# Reshaping an antibody interface with ferrous iron transport protein A

The target is bacterial ferrous iron transport protein A: MRNLTHGKLNTEYIIKAVETNDKELKEFLFTLGCYEGETVTIISILAENYVIAVKDARYSIDKDLAEVISI

The starting antibody Fv is: VH: EVQLVESGGGLVQPGGSLRLSCAASGFSIYIFPVHWVRQAPGKGLEWVASILPYKGSTSYADSVKGRFTISADTSKNTAYLQMNSLRAEDTAVYYCARDDYKLGPGFFGNFLDYWGQGTLVTVSS VL: DIQMTQSPSSLSASVGDRVTITCRASQSISDALAWYQQKPGKAPKLLIYSADYLHSGVPSRFSGSRSGTDFTLTISSLQPEDFATYYCQQYYSTNLTFGQGTKVEIK

Folding the sequences together gives this model.
């Protein structure tokens, strides 16, 4: 199963799942709009941080967070 | 709102140990990185250490590696700095500060948007 | 580690003056630079992040800019409350580093 780190820049993906048993982390991602059915786009990657666009807002998440977002 | 309160500073002899606490409120230290930054009397700011509890990662300045340990107790929403083998040059005000995943128009990063008021550590015979 | 070289180390200025402080990184850090203000006996206060974005509540007389590895903090018209020490800080790497500081004093 692909995760967000396998995605191409400036390509819109539909989130299939947030693959983690960490409830607090999953809830945090939910507050950003990162949940099943929502669209996410990678705007840029700086070092290991992924600048993503979701719900018309931008966030910088690290690789470990990006890895739990299945696309 | 967002608040950080340092405690545990004091006078200690060279070679001694001291543990600082950073009690956080208004945000989760599990999600948001916490940093320790120190300032020797009359000197500038020096980053000391950081922790991101959800991934268990820590980082240290070269000047403190092997002597200082940063940790967190997420159930108490508190970060700690264990300082061992203290030296005179460790004398400083120690601040804890929050690193934010900020949702503004700029990039989200490791800039420190909220700081505590600091706790003084004096290492002297 | 990435060295941040700040200049000048101090300056004297009058209310109303335009003040410019520079910070040079020892390598490329993209826009990963913050500026802090610190008054005596107080914790530092964030002014600018991402080289030129004003933090919430910071007066518009403060601005930041970047040219390559050179970063500038400008105060367009110095006010009495702006007499303080200013620090730059890079956050391109996980080992954060600060400039040495610039003390802005009343002339």
């Amino acid at each position: 199963m692909r995760n967000l780190t396998h995605g191409k820049l400036n390509t819109e993906y539909i989130i299939k799942a947030v693959e983690t048993n960490d409830k607090e982390l999953k809830e945090f991602l939910f507050t950003l709009g990162c949940y099943e059915g929502e669209t996410v786009t990678i705007i840029s990657i700086l070092a290991e941080n992924y600048v993503i666009a979701v719900k018309d807002a931008r966030y910088s998440i690290d690789k470990d967070l990006a890895e739990v977002i299945s696309i | 709102e967002v608040q950080l309160v340092e405690s545990g500073g004091g006078l200690v002899q060279p070679g001694g140990s001291l543990r600082l606490s950073c009690a956080a409120s208004g945000f989760s230290i599990y999600i948001f990185p916490v940093h320790w930054v120190r300032q020797a009397p009359g000197k500038g700011l020096e980053w000391v250490a950081s922790i991101l509890p959800y991934k268990g990662s820590t980082s240290y300045a070269d000047s403190v590696k092997g002597r200082f340990t940063i940790s967190a107790d997420t159930s108490k929403n508190t970060a700690y700095l264990q300082m061992n083998s203290l030296r005179a040059e460790d004398t400083a005000v120690y601040y804890c500060a929050r690193d934010d995943y900020k949702l503004g128009p700029g990039f989200f990063g490791n800039f420190l948007d909220y700081w505590g008021q600091g706790t003084l550590v004096t290492v002297s015979s | 580690d990435i060295q941040m070289t700040q200049s000048p180390s101090s300056l004297s200025a009058s209310v109303g003056d335009r003040v410019t402080i520079t910070c040079r990184a020892s390598q490329s850090i993209s826009d990963a630079l913050a500026w802090y203000q610190q008054k005596p006996g107080k914790a530092p206060k964030l002014l600018i992040y991402s080289a030129d974005y004003l933090h919430s509540g910071v007066p518009s007389r403060f601005s930041g800019s970047r040219s390559g590895t050179d970063f500038t903090l400008t105060i367009s018209s110095l006010q009495p409350e702006d007499f303080a020490t200013y620090y730059c800080q890079q956050y391109y790497s996980t080992n954060l580093t600060f400039g040495q500081g610039t003390k802005v004093e009343i002339k």

The site combines a helical face, where Leu25, Phe28 and Leu65 lie near acidic Asp22, Glu24, Asp62 and Asp64, with strands carrying Leu46, Val51 and Arg58 through Ser60. Antibody residues take H: (heavy) or L: (light), target residues have no prefix, and numbering is sequential along each chain. All structures and outcomes here come from prediction rather than measurement. Each round mutates the running best, initially the starting Fv.

## The helical face and neighboring strands

Round 1 changes H:Ser28 to Gly, H:Tyr54 to Asn and H:Tyr101 to Leu. The serine hydrogen-bonds to Glu24, H:Tyr54 touches Leu25, Leu65 and Asp62, and H:Tyr101 covers Phe28 and Leu65. The modelled interface deteriorates. The variant cannot be placed reliably, perhaps because three contacting side chains shrink together.

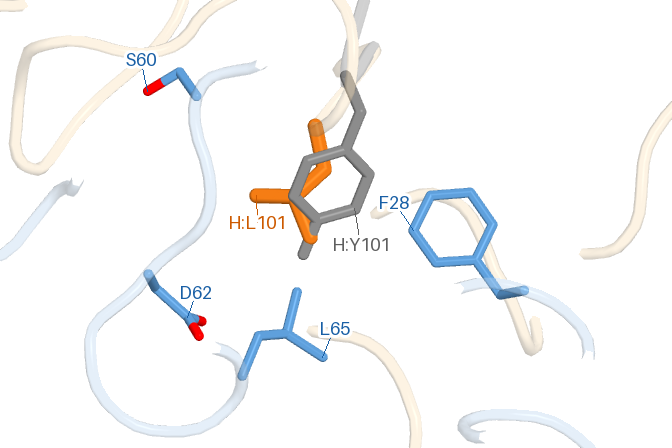
H:Tyr101 to Leu is overlaid on the earlier pose near Phe28 and Leu65, with the old side chain gray, the new orange and target residues blue. Each close-up shows one of several predicted models, with close polar atoms joined by dashes; the text goes by what most predictions agree on, which may be fewer bonds.

Round 2 makes H:Ser28 to Arg, H:Tyr30 to Trp, H:Tyr54 to Ala and H:Phe108 to Trp. H:Tyr30 lies against Glu24 and hydrogen-bonds to Asp22, H:Phe108 rests on Ser60, and the others sit as before. The calculation disfavors the set. Its pose is uncertain, though losing both tyrosine hydroxyls plausibly hurts.

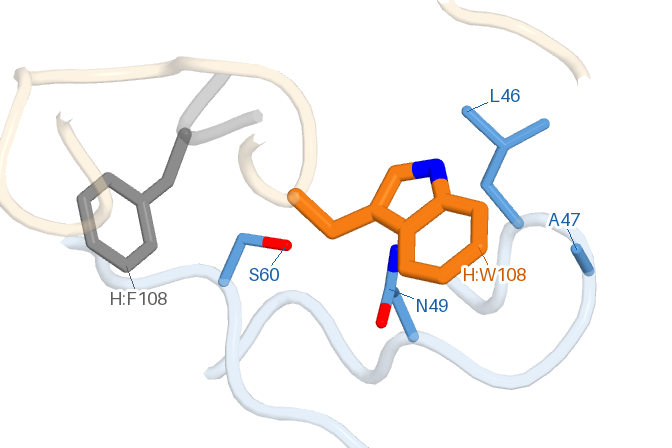
H:Phe108 to Trp is overlaid on the earlier pose near Leu46, Asn49 and Ser60.

Round 3 stays within CDR-H3: H:Leu103 to Thr, H:Phe107 to His, H:Phe108 to Pro and H:Leu112 to Phe. The first three originally meet Tyr59, Val51 (faintly) and Ser60, respectively; the last has no stable contact. The modelled interface improves, making this the running best.

H:Thr103 now nestles against Val51, Tyr59 and Ser60 and pairs its backbone with Arg58. H:His107 reaches Leu46, H:Pro108 covers Leu46, Asn49 and Val51, and the H:Gly106 backbone bonds to Ser44. Smaller side chains may let the loop settle against the strands.

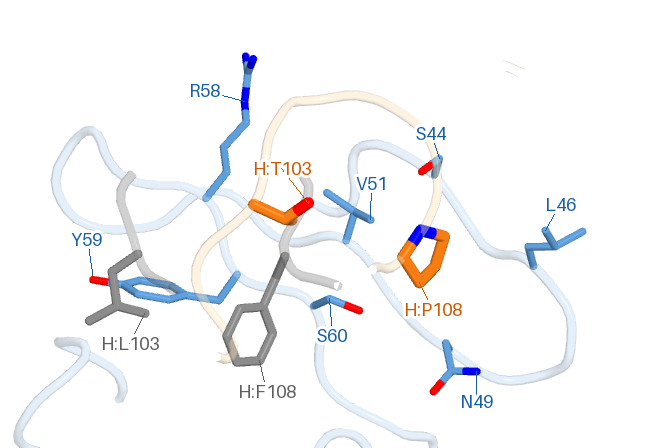
H:Leu103 to Thr and H:Phe108 to Pro appear in superimposed binders near Leu46, Val51 and Arg58 through Ser60.

## The acidic rim

Round 4 takes H:Tyr30 to Arg, H:Tyr54 to Arg and H:Asp100 to Ser. The tyrosines hydrogen-bond to Asp22 and Asp62, respectively, while the aspartate has no lasting partner. This combination is favored by the calculation and carried forward.

H:Arg30 forms salt bridges with Asp22 and Glu24; H:Arg54 bridges to Asp62 and still leans on Leu65. Charge complementarity probably outweighs a few lost CDR-H3 contacts, including the Ser44 bond, and removing an aspartate may contribute.

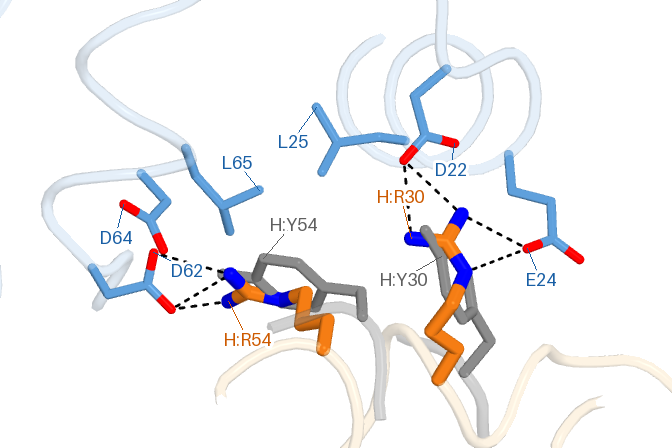
H:Tyr30 to Arg and H:Tyr54 to Arg are shown with Asp22, Glu24, Asp62 and Leu65.

## The strand edge and hydrophobic patch

Round 5 tries H:Lys102 to Tyr and H:Thr103 to Trp. Both old residues touch Tyr59, and the threonine also holds Val51, Arg58 and Ser60. The modelled interface is about level, so the running best stays. H:Tyr102 takes over Phe28, Leu65 and the Ser60 backbone bond from H:Tyr101, while H:Trp103 meets Leu32 and Tyr59. The loop seems to slide, trading contacts for little gain.

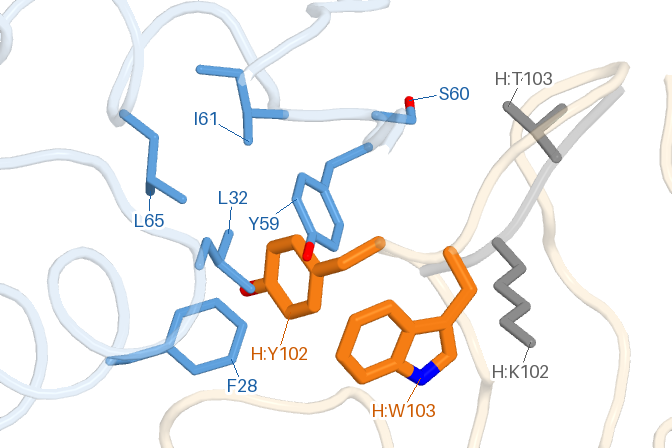
H:Lys102 to Tyr and H:Thr103 to Trp appear in superimposed binders near Phe28, Leu32, Tyr59 and Leu65.

Round 6 combines H:Ser28 to Arg, H:Leu52 to Trp and H:Tyr101 to Ile. The serine bonds to Glu24, the leucine grazes Asp62, and the tyrosine spans Phe28 and Leu65 while pairing with the Ser60 backbone. The modelled interface deteriorates sharply. H:Arg28 bridges to Glu24, but H:Trp52 finds no partner and H:Ile101 exchanges Leu65 for Tyr59. A branched side chain may cover this patch less well than a ring.

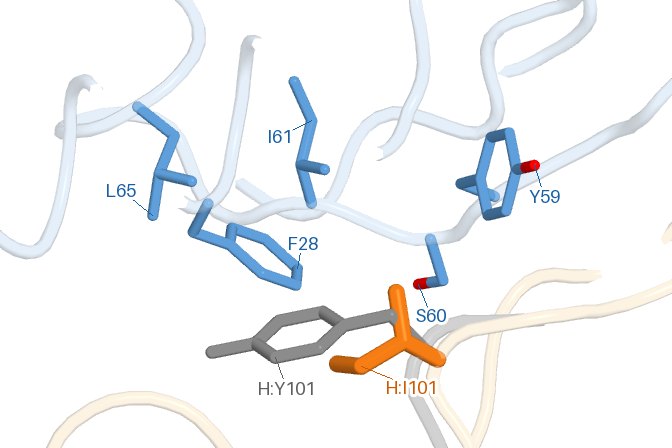
H:Tyr101 to Ile is shown with Phe28, Tyr59, Ser60 and Leu65.

Round 7 pairs H:Thr103 to Val, at the Arg58 strand, with L:His55 to Gln, which has no stable target contact. The pair is disfavored. Valine keeps most of the packing but loses Arg58, backbone bond included, and H:Tyr101 releases Leu65. Threonine's hydroxyl may help position the loop.

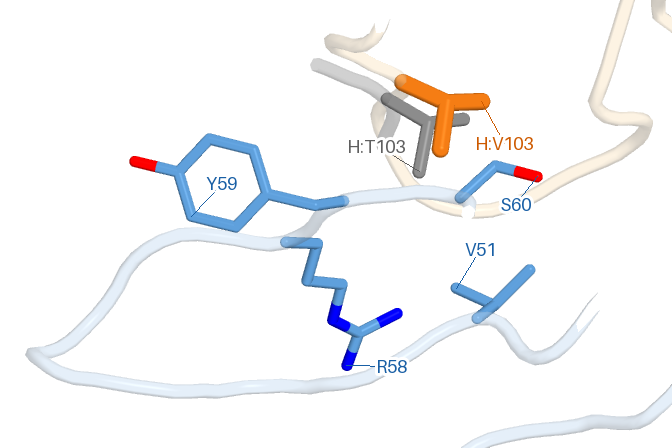
H:Thr103 to Val is shown with Val51 and Arg58 through Ser60.

Round 8 changes H:Phe32 to Ile, H:Arg54 to Trp, H:Lys55 to Glu and H:Tyr101 to Phe. The old aromatics both touch Phe28, while the basic residues bridge to Asp62 and Asp64, respectively. The calculation strongly disfavors this variant and gives no dependable pose. Replacing two positive charges with a neutral and a negative one beside those aspartates is a likely cause.

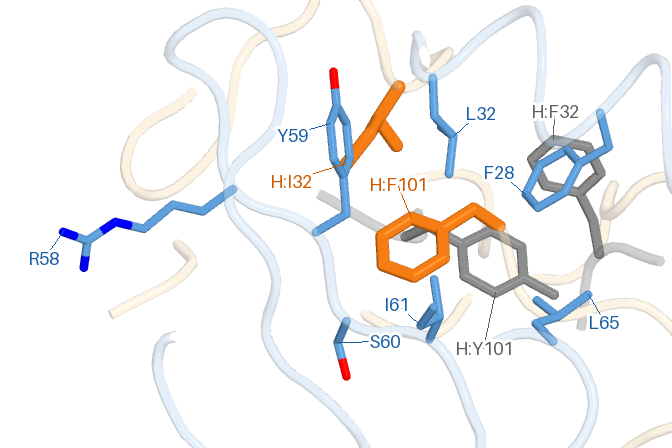
H:Phe32 to Ile and H:Tyr101 to Phe are shown with Phe28, Leu32 and Leu65.

Round 9 introduces H:Arg30 to Glu, H:Arg54 to Asn, H:Tyr101 to Glu and H:Gly104 to Thr. The arginines bridge to the acidic rim, the tyrosine covers Phe28 and Leu65, and the glycine skims Val51 and Arg58. A large deterioration follows. With the pose unresolved, charge repulsion and a carboxylate on the hydrophobic patch are only suspects.

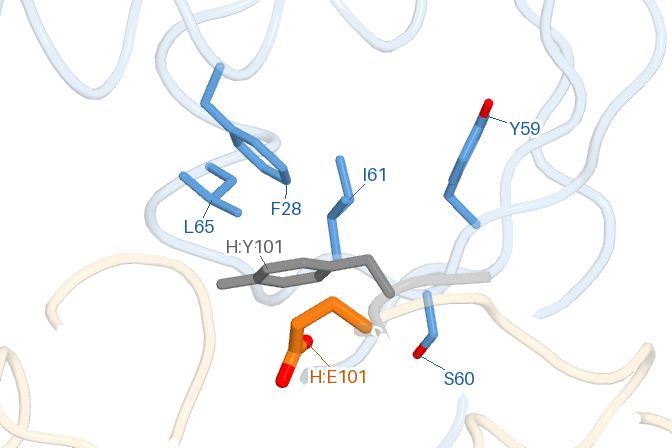
H:Tyr101 to Glu is overlaid on the earlier pose near Phe28, Ser60 and Leu65.

## Around Phe28

Round 10 makes H:Phe32 to Tyr, H:Asp99 to Asn and H:Gly106 to Ser. Only the phenylalanine has a steady contact, with Phe28. The modelled interface improves, and all three join the running best. H:Tyr32 keeps Phe28, H:Ser106 brushes Ser44, the H:Pro105 backbone bonds to Ser44, and H:Pro108 regains Asn49. H:Asn99 has no partner, but shedding negative charge may suit this acidic target.

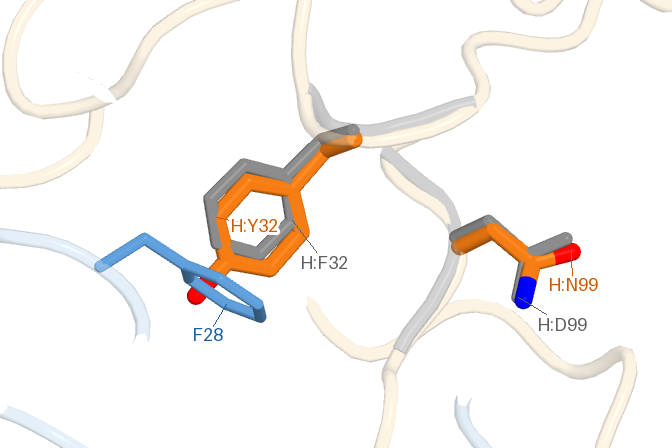
H:Phe32 to Tyr and H:Asp99 to Asn are shown with Phe28.

Round 11 tests H:Ile31 to Tyr, H:Tyr101 to Val and H:Pro108 to Val. These positions cover Leu25 and Phe28, Phe28 and Leu65, and Leu46 and Asn49, respectively. The calculation is heavily against the set. H:Tyr31 adds a bond to Asp22 and CDR-H2 gains salt bridges, but H:Arg30 loses Glu24, H:Val101 loses Leu65 and H:Val108 leaves Leu46. Extra polar contacts apparently cannot replace the lost packing.

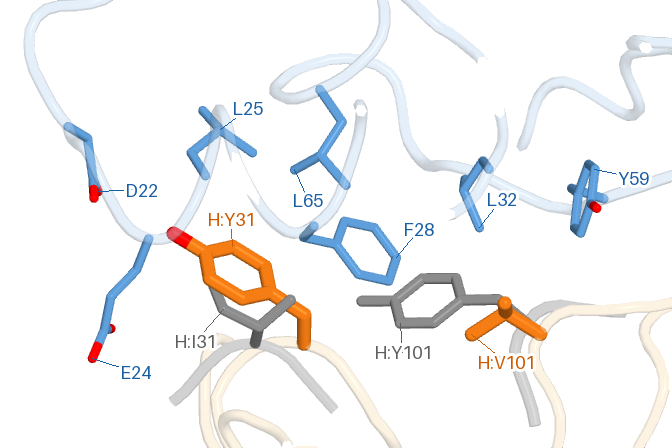
H:Ile31 to Tyr and H:Tyr101 to Val are shown with Asp22, Leu25, Phe28 and Leu65.

Round 12 changes H:Ile31 to Val against Leu25 and Phe28, H:Lys102 to Gln against Tyr59, and L:Tyr53 to Asn, where the tyrosine hydrogen-bonds to Arg58. The modelled interface deteriorates. Each replacement keeps the same partners, so the contacts leave this unexplained.

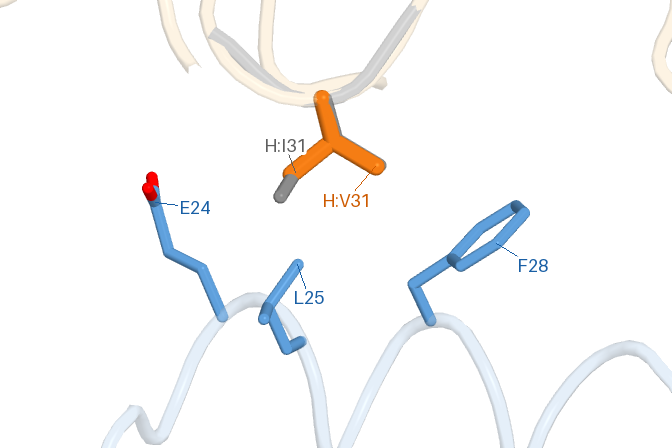
H:Ile31 to Val is shown with Glu24, Leu25 and Phe28.

## The periphery and the CDR-H3 tip

Round 13 brings H:Ser28 to Ile, H:Leu52 to Lys and L:Tyr53 to Phe. The serine and tyrosine hydrogen-bond to Glu24 and Arg58, and the leucine grazes Asp62. The calculation is essentially indifferent, and the running best stands. H:Ile28 rests on Glu24, H:Lys52 finds no partner and L:Phe53 only skims Arg58. Both hydrogen bonds look dispensable, though gains elsewhere, including an H:Arg54 bridge to Asp64, may compensate.

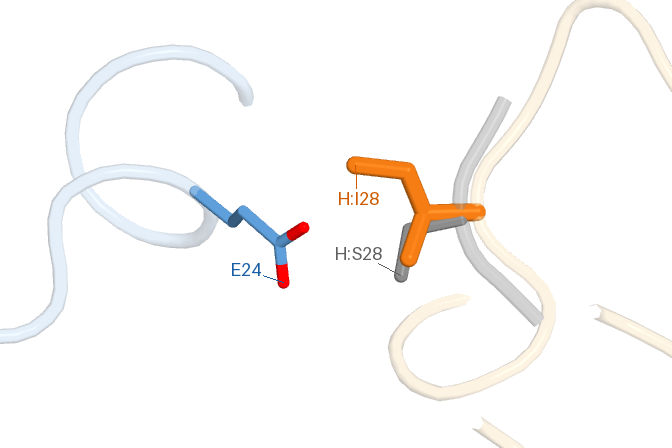
H:Ser28 to Ile is shown with Glu24.

Round 14 makes H:Tyr101 to Phe on the hydrophobic patch, with H:Gly104 to Tyr and H:Gly109 to Ala. One glycine lightly touches Val51 and Arg58, the other Ser60. The modelled interface holds steady, and nothing is adopted. H:Phe101 keeps the tyrosine's contacts and adds Ile61, suggesting the ring matters more than its hydroxyl. H:Tyr104 lies on Arg58 and the H:Ala109 backbone bonds to Ser60, while L:Tyr53 loses its Arg58 bond.

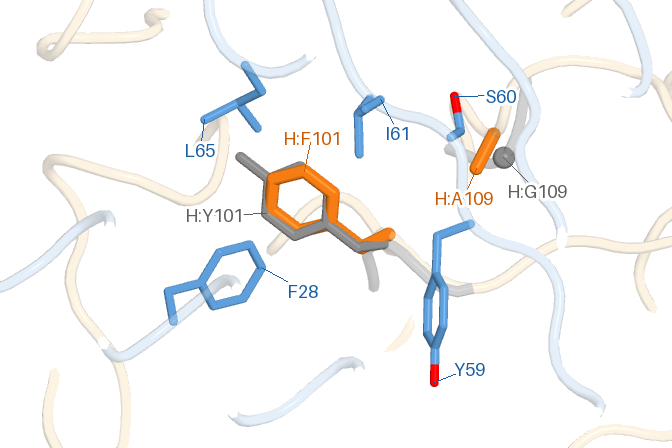
H:Tyr101 to Phe and H:Gly109 to Ala are shown with Phe28, Ser60, Ile61 and Leu65.

Round 15 pairs H:Ile31 to Glu with H:Pro105 to Ser. The isoleucine sits on Leu25 and Phe28; the proline touches Arg58 and bonds to Ser44 through its backbone. The pair is strongly disfavored. No trustworthy pose emerges, but glutamate is probably a poor match for a hydrophobic spot beside Glu24.

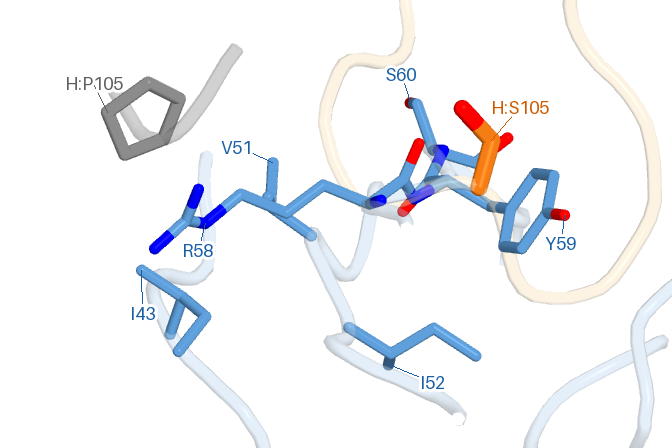
H:Pro105 to Ser is overlaid on the earlier pose near Ile43, Val51 and Arg58.

Round 16 combines H:Ile29 to Val, which lacks a stable contact, with H:Pro105 to Asp, where the proline meets Ser44 and Arg58. The calculation favors this pair, and it becomes the running best. The contacts do not show why: H:Val29 gains none, H:Asp105 merely brushes Val51, H:Pro108 loses Leu46 and L:Tyr53 loses Arg58.

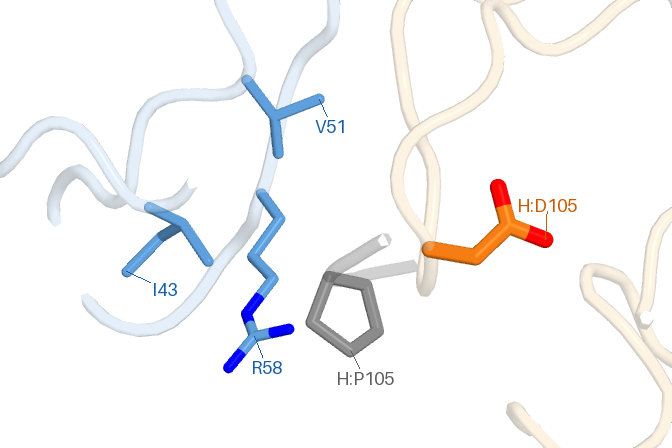
H:Pro105 to Asp is shown with Ile43, Val51 and Arg58.

## What the target wants

The best design carries the mutations of rounds 3, 4, 10 and 16. Its interface is confidently modelled and predicted to be far better than the starting one.

Its sequence is: VH: EVQLVESGGGLVQPGGSLRLSCAASGFSVRIYPVHWVRQAPGKGLEWVASILPRKGSTSYADSVKGRFTISADTSKNTAYLQMNSLRAEDTAVYYCARNSYKTGDSHPGNFFDYWGQGTLVTVSS VL: DIQMTQSPSSLSASVGDRVTITCRASQSISDALAWYQQKPGKAPKLLIYSADYLHSGVPSRFSGSRSGTDFTLTISSLQPEDFATYYCQQYYSTNLTFGQGTKVEIK

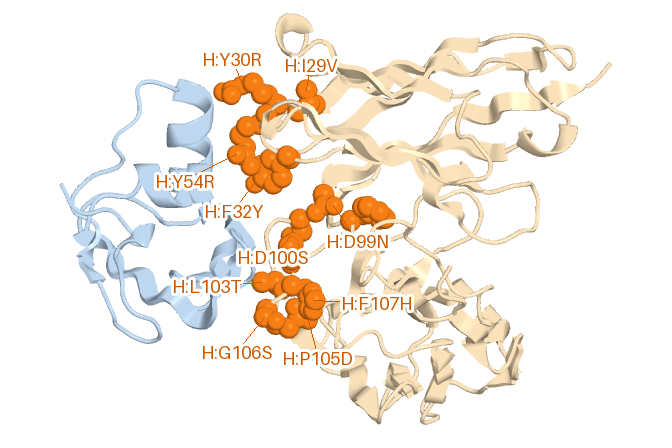
The final complex shows the target in pale blue, the binder in pale orange and side chains that differ from the start as orange spheres.

Because mutations came in groups, individual preferences remain inferences. The predictions favor positive side chains along the acidic rim: H:Arg30 facing Asp22 and Glu24, H:Arg54 facing Asp62, and H:Lys55 facing Asp64. They favor hydrophobic cover for Phe28, from H:Ile31, which also meets Leu25, and from aromatic rings at H:32 and H:101.

Along the strands, they favor backbone pairing of H:101 with Ser60 and of a compact H:Thr103 with Arg58, with H:Lys102 on Tyr59 and H:Pro108 by Asn49. They argue against acidic residues facing the rim or the hydrophobic patch, and against giving up the ring at H:101.